A helical surface that mixes small nonpolar patches with acidic and basic side chains sets a binder a double problem: it must cover the greasy parts without stranding a charge away from water. Here that surface belongs to an Rrf2 family transcriptional regulator from unclassified Candidatus Riflebacteria, and the binder is a nanobody. All structures and binding effects described here come from computation, not experiment.

Target: MFMKISTRSRYGLRIMVELAQNAGKGLISAETIAKKQEISEKYIHLLVGPLISAGLVRAVRGAQGGYEIARSSDNISALDVIAAIEGKTEPAPCLGQKFTCSRETDCATQDLWKTLASAVDNVLADCTLTSLMYRHRSKQEAAITYQI

Starting nanobody: EVQLVESGGGLVQPGGSLRLSCAASGVTSDYNRMGWFRQAPGKGREFVATHLSLPNSERTNYADSVKGRFTISRDNAGNSVYLQMNSLRAEDTAVYYCLFTSFGYGVGGNSYTYWGQGTQVTVSS

The two are predicted to dock like this:
Amino acid sequence: MFMKISTRSRYGLRIMVELAQNAGKGLISAETIAKKQEISEKYIHLLVGPLISAGLVRAVRGAQGGYEIARSSDNISALDVIAAIEGKTEPAPCLGQKFTCSRETDCATQDLWKTLASAVDNVLADCTLTSLMYRHRSKQEAAITYQI
Amino acid sequence: EVQLVESGGGLVQPGGSLRLSCAASGVTSDYNRMGWFRQAPGKGREFVATHLSLPNSERTNYADSVKGRFTISRDNAGNSVYLQMNSLRAEDTAVYYCLFTSFGYGVGGNSYTYWGQGTQVTVSS
Repeated sequence: MFMKISTRSRYGLRIMVELAQNAGKGLISAETIAKKQEISEKYIHLLVGPLISAGLVRAVRGAQGGYEIARSSDNISALDVIAAIEGKTEPAPCLGQKFTCSRETDCATQDLWKTLASAVDNVLADCTLTSLMYRHRSKQEAAITYQI
Repeated sequence: EVQLVESGGGLVQPGGSLRLSCAASGVTSDYNRMGWFRQAPGKGREFVATHLSLPNSERTNYADSVKGRFTISRDNAGNSVYLQMNSLRAEDTAVYYCLFTSFGYGVGGNSYTYWGQGTQVTVSS
């Protein structure tokens, strides 16, 4: 099965980049993230849950509450964010089943798909939030120059 | 069903050492992240260390506050993670939580994240 990058995953990455940019500047509200990233506040609330569950975002309750990145942007990769958004953390399918060769699966074909998936995951694991922030700034600067 | 069993917490004097263990049972993937977070009284949960196991590579990361004092490691089977804590200080007092993320092949597959129930570490003279 080939990986698909959903809209949810793209928005999750944008939320995490915003939190990384705000690191060390205090908590940031969903309203502020929504305004800066042009994502509905309701949708941000849906996405931060998985991000908190995966240990990527820390939430503080109360009138002065908000969100902050749970660890350094150098230590969070695109793989971590996408896995949190696309993965499952619900209790009902606590399926810690061993990955085994299914009776319907050709082992040789399965080895090929595992190799491809691993290559994609290694690329995503090498892509830190820090590198995404740098790439984003570089593209914005280039786009502005081109438009002028 | 994945279960995380944490152990090794306790009471220790400043300057002492403890070794935390977290064993993950029911795990089906050699491709995973294991790590430690902690929560001191009245504070939010704080990152401590992680170990990411990938095909043909691995990565470790530490919070600045523990670098040089704490070491994360794995057993040969990769289903247990350890946190060796040396030169303990009063500010290391917290409940320590194990985190385990099992990745499927390709992001968006059968990826699951689990938290342990925590083990208390108290550093007191």

Numbering runs sequentially along each chain. At the start, the binder's CDR3 lies against target Leu79, Ala83 and Ala117, while binder Arg33 and Arg59 pair with target Asp80 and Asp126, respectively. Each round mutates the parent sequence, the best nanobody so far.

## Round 1: positions 108, 112 and 113

Arginine in place of Gly108, asparagine in place of Tyr112 and valine in place of Thr113 together have an unfavorable predicted effect on binding. In the parent, Tyr112 rests on target Lys88, and the other two only graze the target. The variant cannot be placed reliably, so its contacts offer no explanation, and it is dropped.

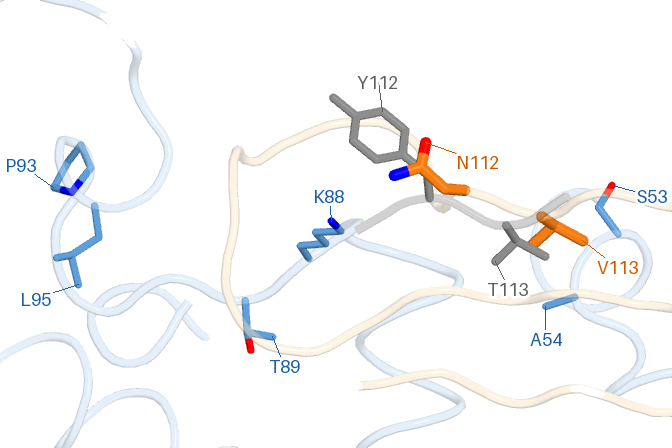
Asn112 and Val113 near target Ser53, Ala54 and Lys88, with old side chains gray, new ones orange and target residues blue. In every panel, a dashed line is a polar contact in that particular model; the text counts only contacts that most of the models share.

## Round 2: position 108

With arginine in place of Gly108 alone, predicted affinity holds about steady. Glycine brushes target Glu86, and arginine merely brushes target Thr89, finding no partner for its charge. The parent stays.

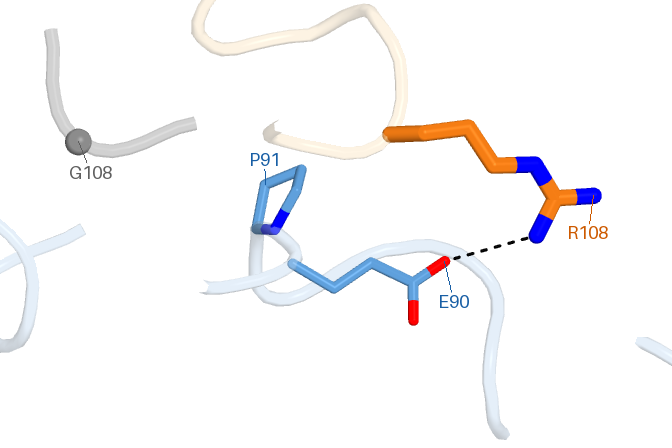
Arg108 near target Glu90 and Pro91, with the old binder laid onto the new pose.

## Round 3: position 112

Asparagine in place of Tyr112 is expected to leave the complex essentially unchanged. Packing against target Lys88 dwindles to a light touch, suggesting that the ring contributes little here. The parent stays. Round 1's loss may therefore reflect Val113 or the combination.

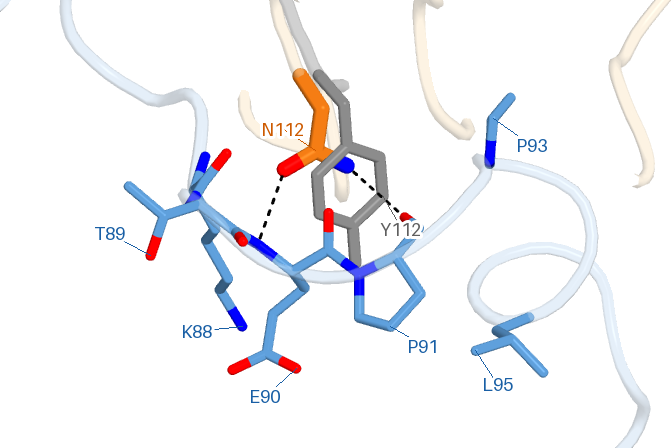
Asn112 near target Lys88, Thr89 and Pro91.

## Round 4: positions 55, 111 and 113

A variant with histidine in place of Pro55, glutamate in place of Ser111 and leucine in place of Thr113 is predicted to associate less readily than the parent. Ser111 has a main-chain hydrogen bond with target Lys88, while the other two sit at the fringe. No dependable pose emerges to single out a cause, and the variant is set aside.

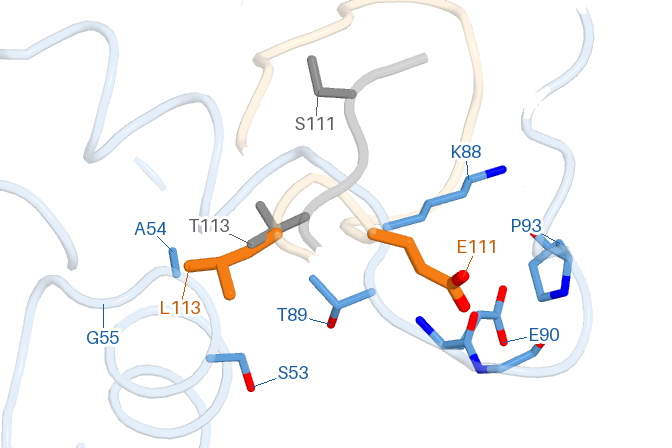
Glu111 and Leu113 near target Ser53, Ala54 and Lys88, with the variant laid onto the earlier pose.

## Round 5: positions 33, 54 and 113

With threonine in place of Arg33, tyrosine in place of Leu54 and asparagine in place of Thr113, the binder should, by prediction, bind less avidly. Threonine cannot reproduce Arg33's salt bridge to target Asp80, and tyrosine may not fit where Leu54 meets target Leu79. Both explanations are guesses, since the new pose is uncertain. The parent is kept.

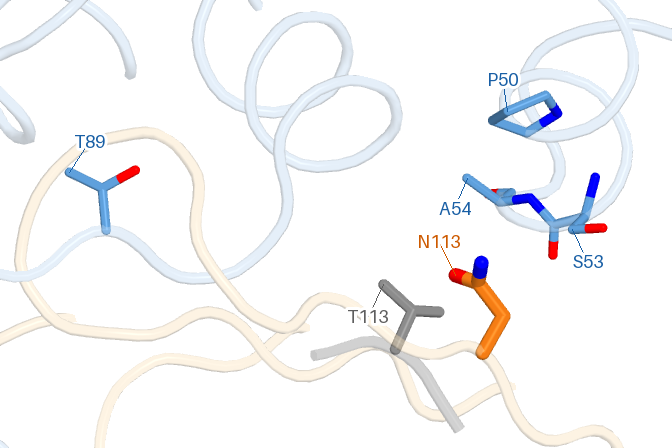
Asn113 near target Pro50, Ser53 and Ala54.

## Round 6: positions 31, 107 and 108

Arginine in place of Tyr31, leucine in place of Val107 and arginine in place of Gly108 have a favorable computed effect. In CDR1, Tyr31 only leans on target Asp121, whereas Arg31 forms a salt bridge with it and hydrogen-bonds to target Ser118. Leu107 loses valine's packing on target Met3 and Leu124, and Arg108 has no stable partner. Binder Arg59 gains a hydrogen bond to the backbone of target Ala125. The new charge pair is a plausible cause, though this round cannot isolate it. All three mutations enter the parent sequence.

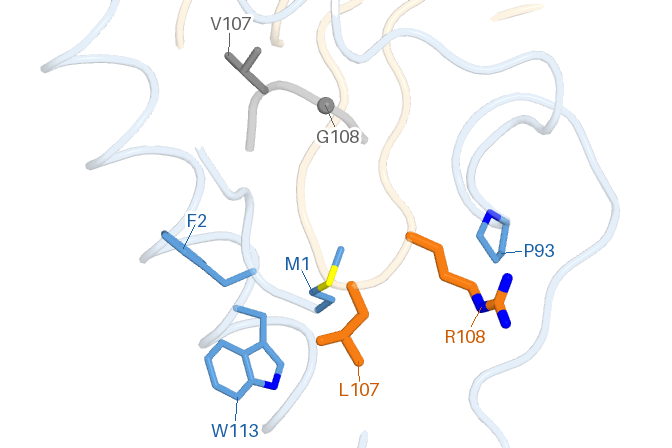
Leu107 and Arg108 near target Met1, Phe2 and Pro93, with the old binder laid onto the new pose.

## Round 7: positions 54, 109 and 111

With isoleucine in place of Leu54, isoleucine in place of Gly109 and glutamine in place of Ser111, predicted affinity falls sharply. In the parent, Leu54 touches target Leu79, Ser111 now sits against target Ala83, and Gly109 has no lasting contact. Added bulk might crowd CDR3, but the variant has no trustworthy pose to confirm this and is discarded.

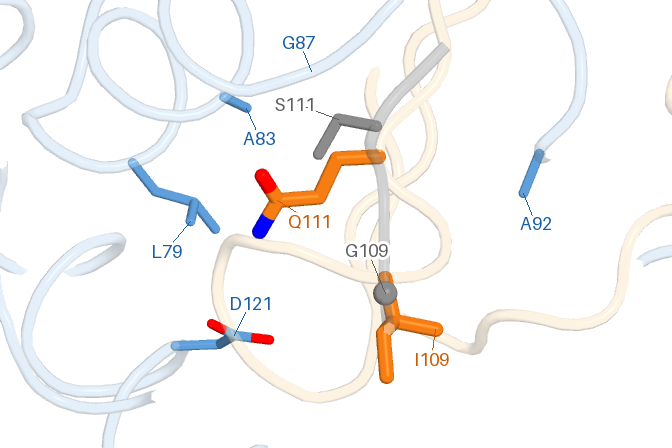
Ile109 and Gln111 near target Leu79, Ala83 and Gly87.

## Round 8: position 110

Glycine in place of Asn110 is expected to strengthen the complex greatly. Asparagine only skims target Lys88, and glycine lies lightly against target Ala83, Glu86 and Gly87. The larger changes are nearby: the pose shifts, binder Ser111 hydrogen-bonds to the backbone of target Ala83, and binder Leu107 reaches target Ile5. Glycine takes little room and permits unusual backbone angles, which probably lets CDR3 settle closer. Gly110 is carried forward.

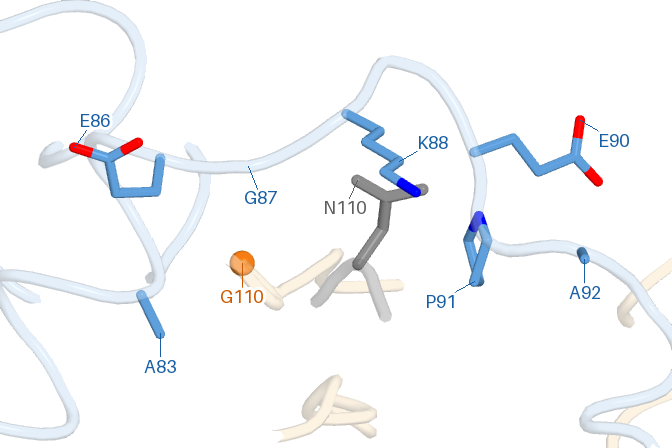
Gly110 near target Ala83, Glu86 and Gly87.

## Round 9: positions 27, 107 and 110

A variant with tyrosine in place of Val27, arginine in place of Leu107 and glutamine in place of Gly110 is predicted to associate far less readily. Position 27 stays out of steady contact. Leu107 nestles among target Met3, Ile5 and Ile82, a nonpolar patch ill suited to a charge, and arginine loses those contacts. Gln110 just grazes target Gly87. The pose moves, and despite new contacts elsewhere, binder Gly106 and Ser111 lose their hydrogen bonds to target Asp121 and Ala83. Either CDR3 mutation could be responsible. The parent stays.

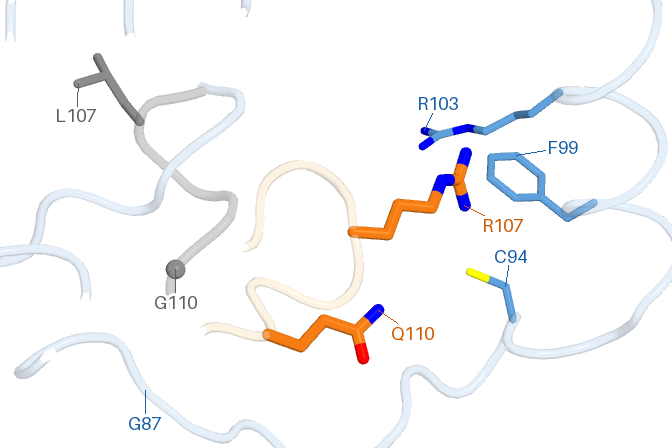
Arg107 and Gln110 near target Gly87, Cys94 and Phe99, with the old binder laid onto the new pose.

## Round 10: position 31

With tyrosine in place of Arg31, the binder is modelled to bind far less avidly. Tyrosine packs against and hydrogen-bonds to target Asp121, but the salt bridge and the bond to target Ser118 disappear. This reversal isolates one mutation from round 6 and suggests that the aspartate is better served by a positive charge than by a neutral donor. Arg31 remains.

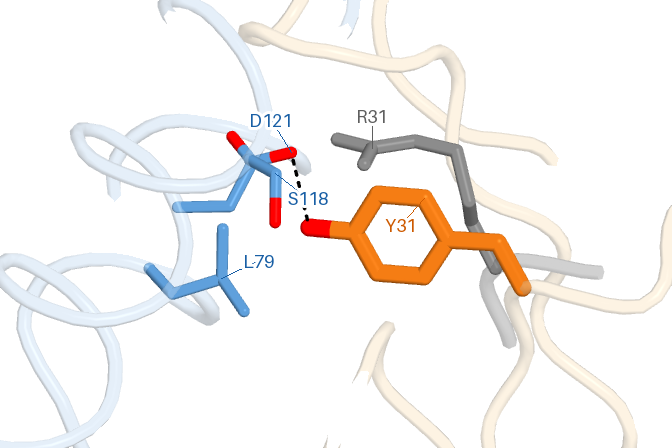
Tyr31 near target Leu79, Ser118 and Asp121.

## Round 11: position 102

Proline in place of Ser102 has a strongly unfavorable predicted effect. Only a faint contact with target Pro91 is lost directly, but binder Ser111 also loses a hydrogen bond to the backbone of target Ala84, and binder Trp115 leaves target Gly55. Proline restricts the backbone and lacks an amide hydrogen, so it may distort CDR3 from near its base. Serine is retained.

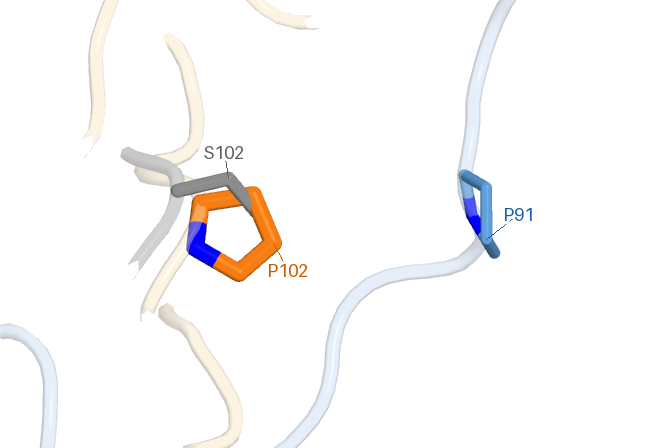
Pro102 near target Pro91.

## Round 12: position 52

With phenylalanine in place of Leu52, computed affinity rises. Leucine scarcely reaches target Ala125, while the larger ring packs against both it and target Leu79, apparently filling a nonpolar gap beside CDR2. Binder Leu54 gains contact with target Asp121, although binder Arg59 gives up its packing on Ala125. Phe52 joins the parent sequence.

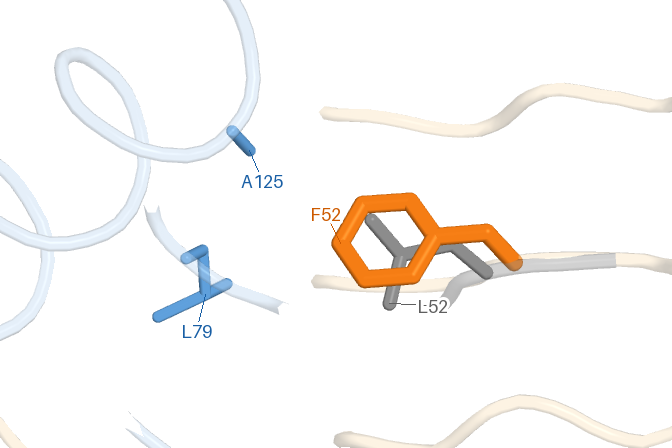
Phe52 near target Leu79 and Ala125.

## Round 13: position 59

Leucine in place of Arg59 is expected to weaken the complex severely. Arginine forms a salt bridge with target Asp126 and a hydrogen bond to the backbone of target Ala125. Leucine's side chain can make neither and loses steady contact. The pose shifts and contacts in CDR1 and CDR3 go too, suggesting that Arg59 helps orient the whole binder. It stays.

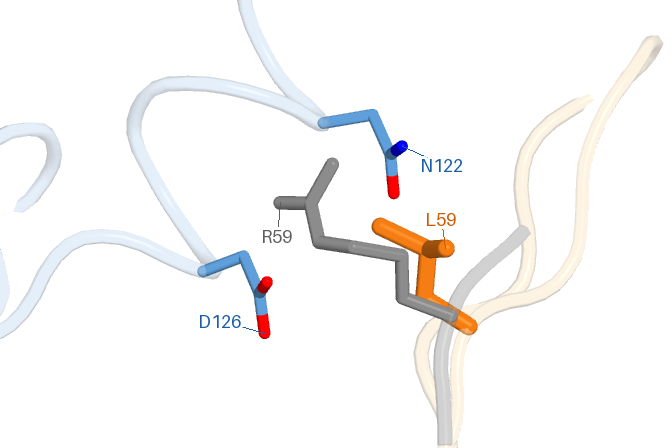
Leu59 near target Asn122 and Asp126, with the old binder laid onto the new pose.

## Round 14: position 110

A variant with glutamate in place of Gly110 is predicted to associate much less readily. Position 110 moves from target Ala83, Glu86 and Gly87 toward target Cys94 and Leu95. Binder Ser111 loses its hydrogen bonds to Ala83, and binder Arg108 its bond to the backbone of target Lys4. Repulsion from Glu86 may contribute, but neutral asparagine also fares much worse than glycine, pointing to size or flexibility. Glycine is kept.

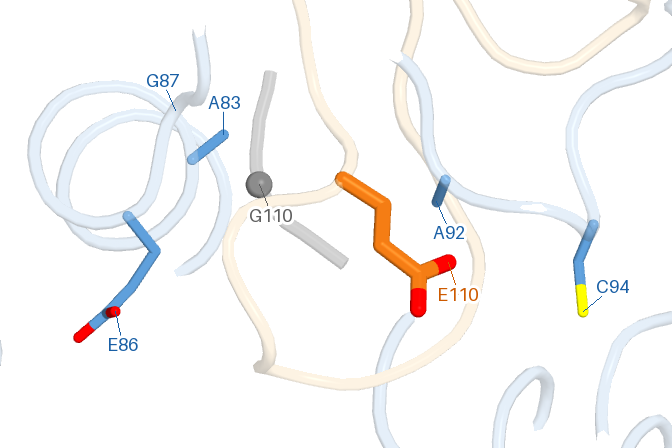
Glu110 near target Ala83, Glu86 and Cys94.

## Round 15: position 59

With tyrosine in place of Arg59, the binder is expected to bind less avidly. Tyrosine hydrogen-bonds to target Asp126 but gives up the salt bridge and the bond to target Ala125. The penalty is smaller than leucine's, consistent with a neutral donor doing part of arginine's job. The parent is unchanged.

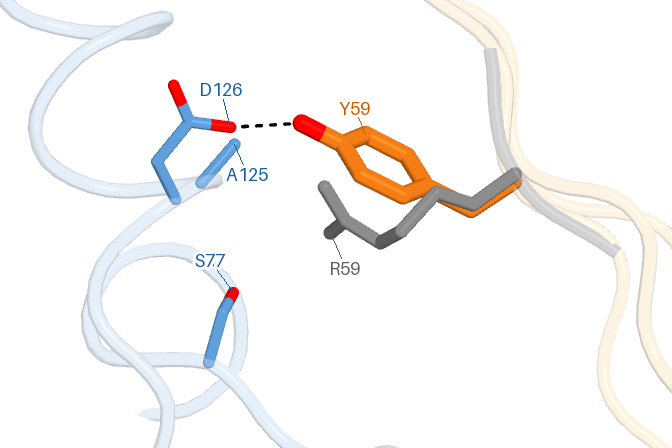
Tyr59 near target Ser77, Ala125 and Asp126.

## Round 16: positions 107, 112 and 113

Valine in place of Leu107, asparagine in place of Tyr112 and valine in place of Thr113 have a very unfavorable computed effect. Positions 112 and 113 keep their packing on target Lys88 and Ala54, but Val107 loses leucine's contacts with target Met3, Ile5 and Val120. Binder Ser111 also loses its bond to target Ala84. Valine reaches Met3 in the starting design, so it may fall short only in the present loop arrangement, and the other mutations could share the blame. None is adopted.

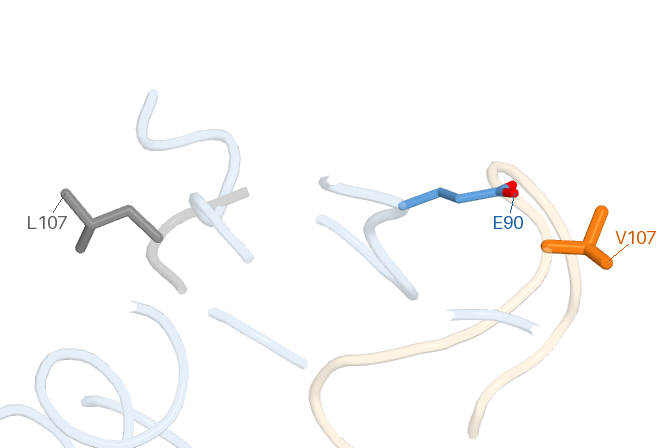
Val107 near target Glu90, with the old binder laid onto the new pose.

## Round 17: position 105

With serine in place of Tyr105, predicted affinity drops steeply. The ring lies across target Lys114 and Ala117, whereas serine only brushes target Ala117 and Asp121. Binder Tyr112 also leaves target Lys88. Serine is probably too small to cover this stretch of helix, and tyrosine stays.

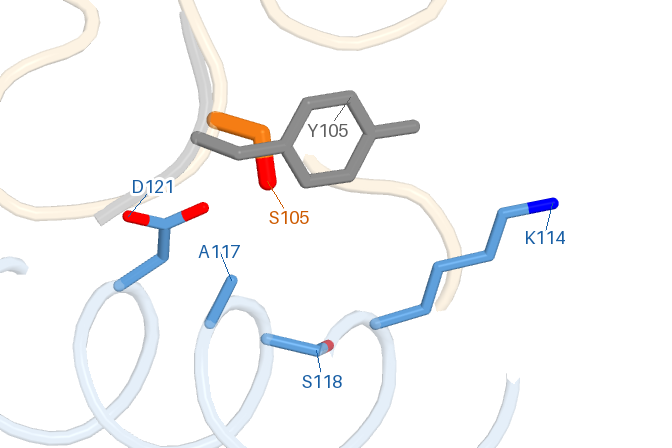
Ser105 near target Lys114, Ala117 and Asp121.

## Round 18: position 111

Phenylalanine in place of Ser111 is expected to weaken the complex greatly. Serine fits against target Ala83 and hydrogen-bonds to the backbone there and at target Ala84. Phenylalanine has no hydroxyl and likely needs too much room, though no reliable pose is available to show this. Serine is retained.

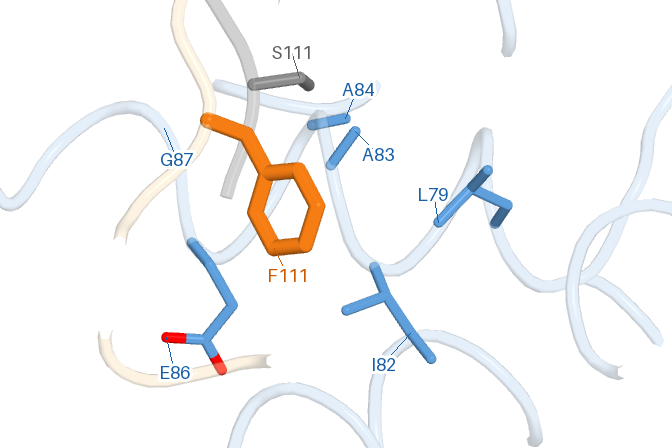
Phe111 near target Ile82, Ala83 and Ala84.

## What the target wants

The best design is the parent from round 12, carrying Arg31, Phe52, Leu107, Arg108 and Gly110. It is predicted to bind far better than the starting nanobody, with a confidently modelled interface.

Final nanobody: EVQLVESGGGLVQPGGSLRLSCAASGVTSDRNRMGWFRQAPGKGREFVATHFSLPNSERTNYADSVKGRFTISRDNAGNSVYLQMNSLRAEDTAVYYCLFTSFGYGLRGGSYTYWGQGTQVTVSS

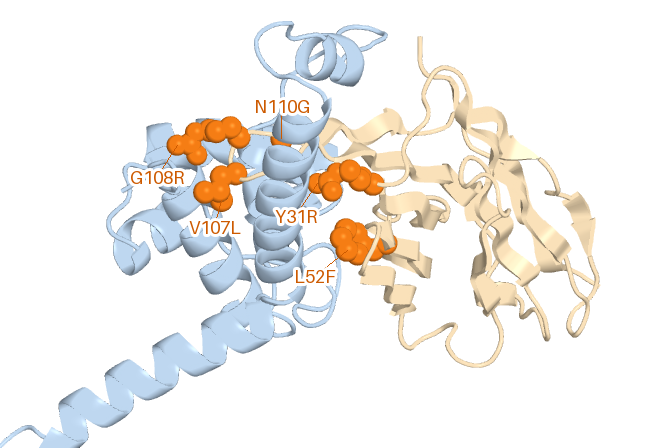
The whole final complex, with the target pale blue, the binder pale orange and side chains that differ from the start as orange spheres.

The predictions favor positive charges facing the target's aspartates: binder Arg31 at Asp121 and binder Arg59 at Asp126. Binder Arg33 also pairs with target Asp80, though it is never tested alone. On the nonpolar patches, they favor aromatic rings, with binder Phe52 over target Leu79 and Ala125 and binder Tyr105 over target Lys114 and Ala117. Binder Leu107 suits target Met3, Ile5 and Val120, on evidence from combined mutations only.

Where CDR3 passes target Ala83, the predictions favor small residues: glycine at binder position 110 and serine at 111. They argue against bulk there, proline at 102, a small side chain at 105, and neutral replacements for the arginines at 31 and 59.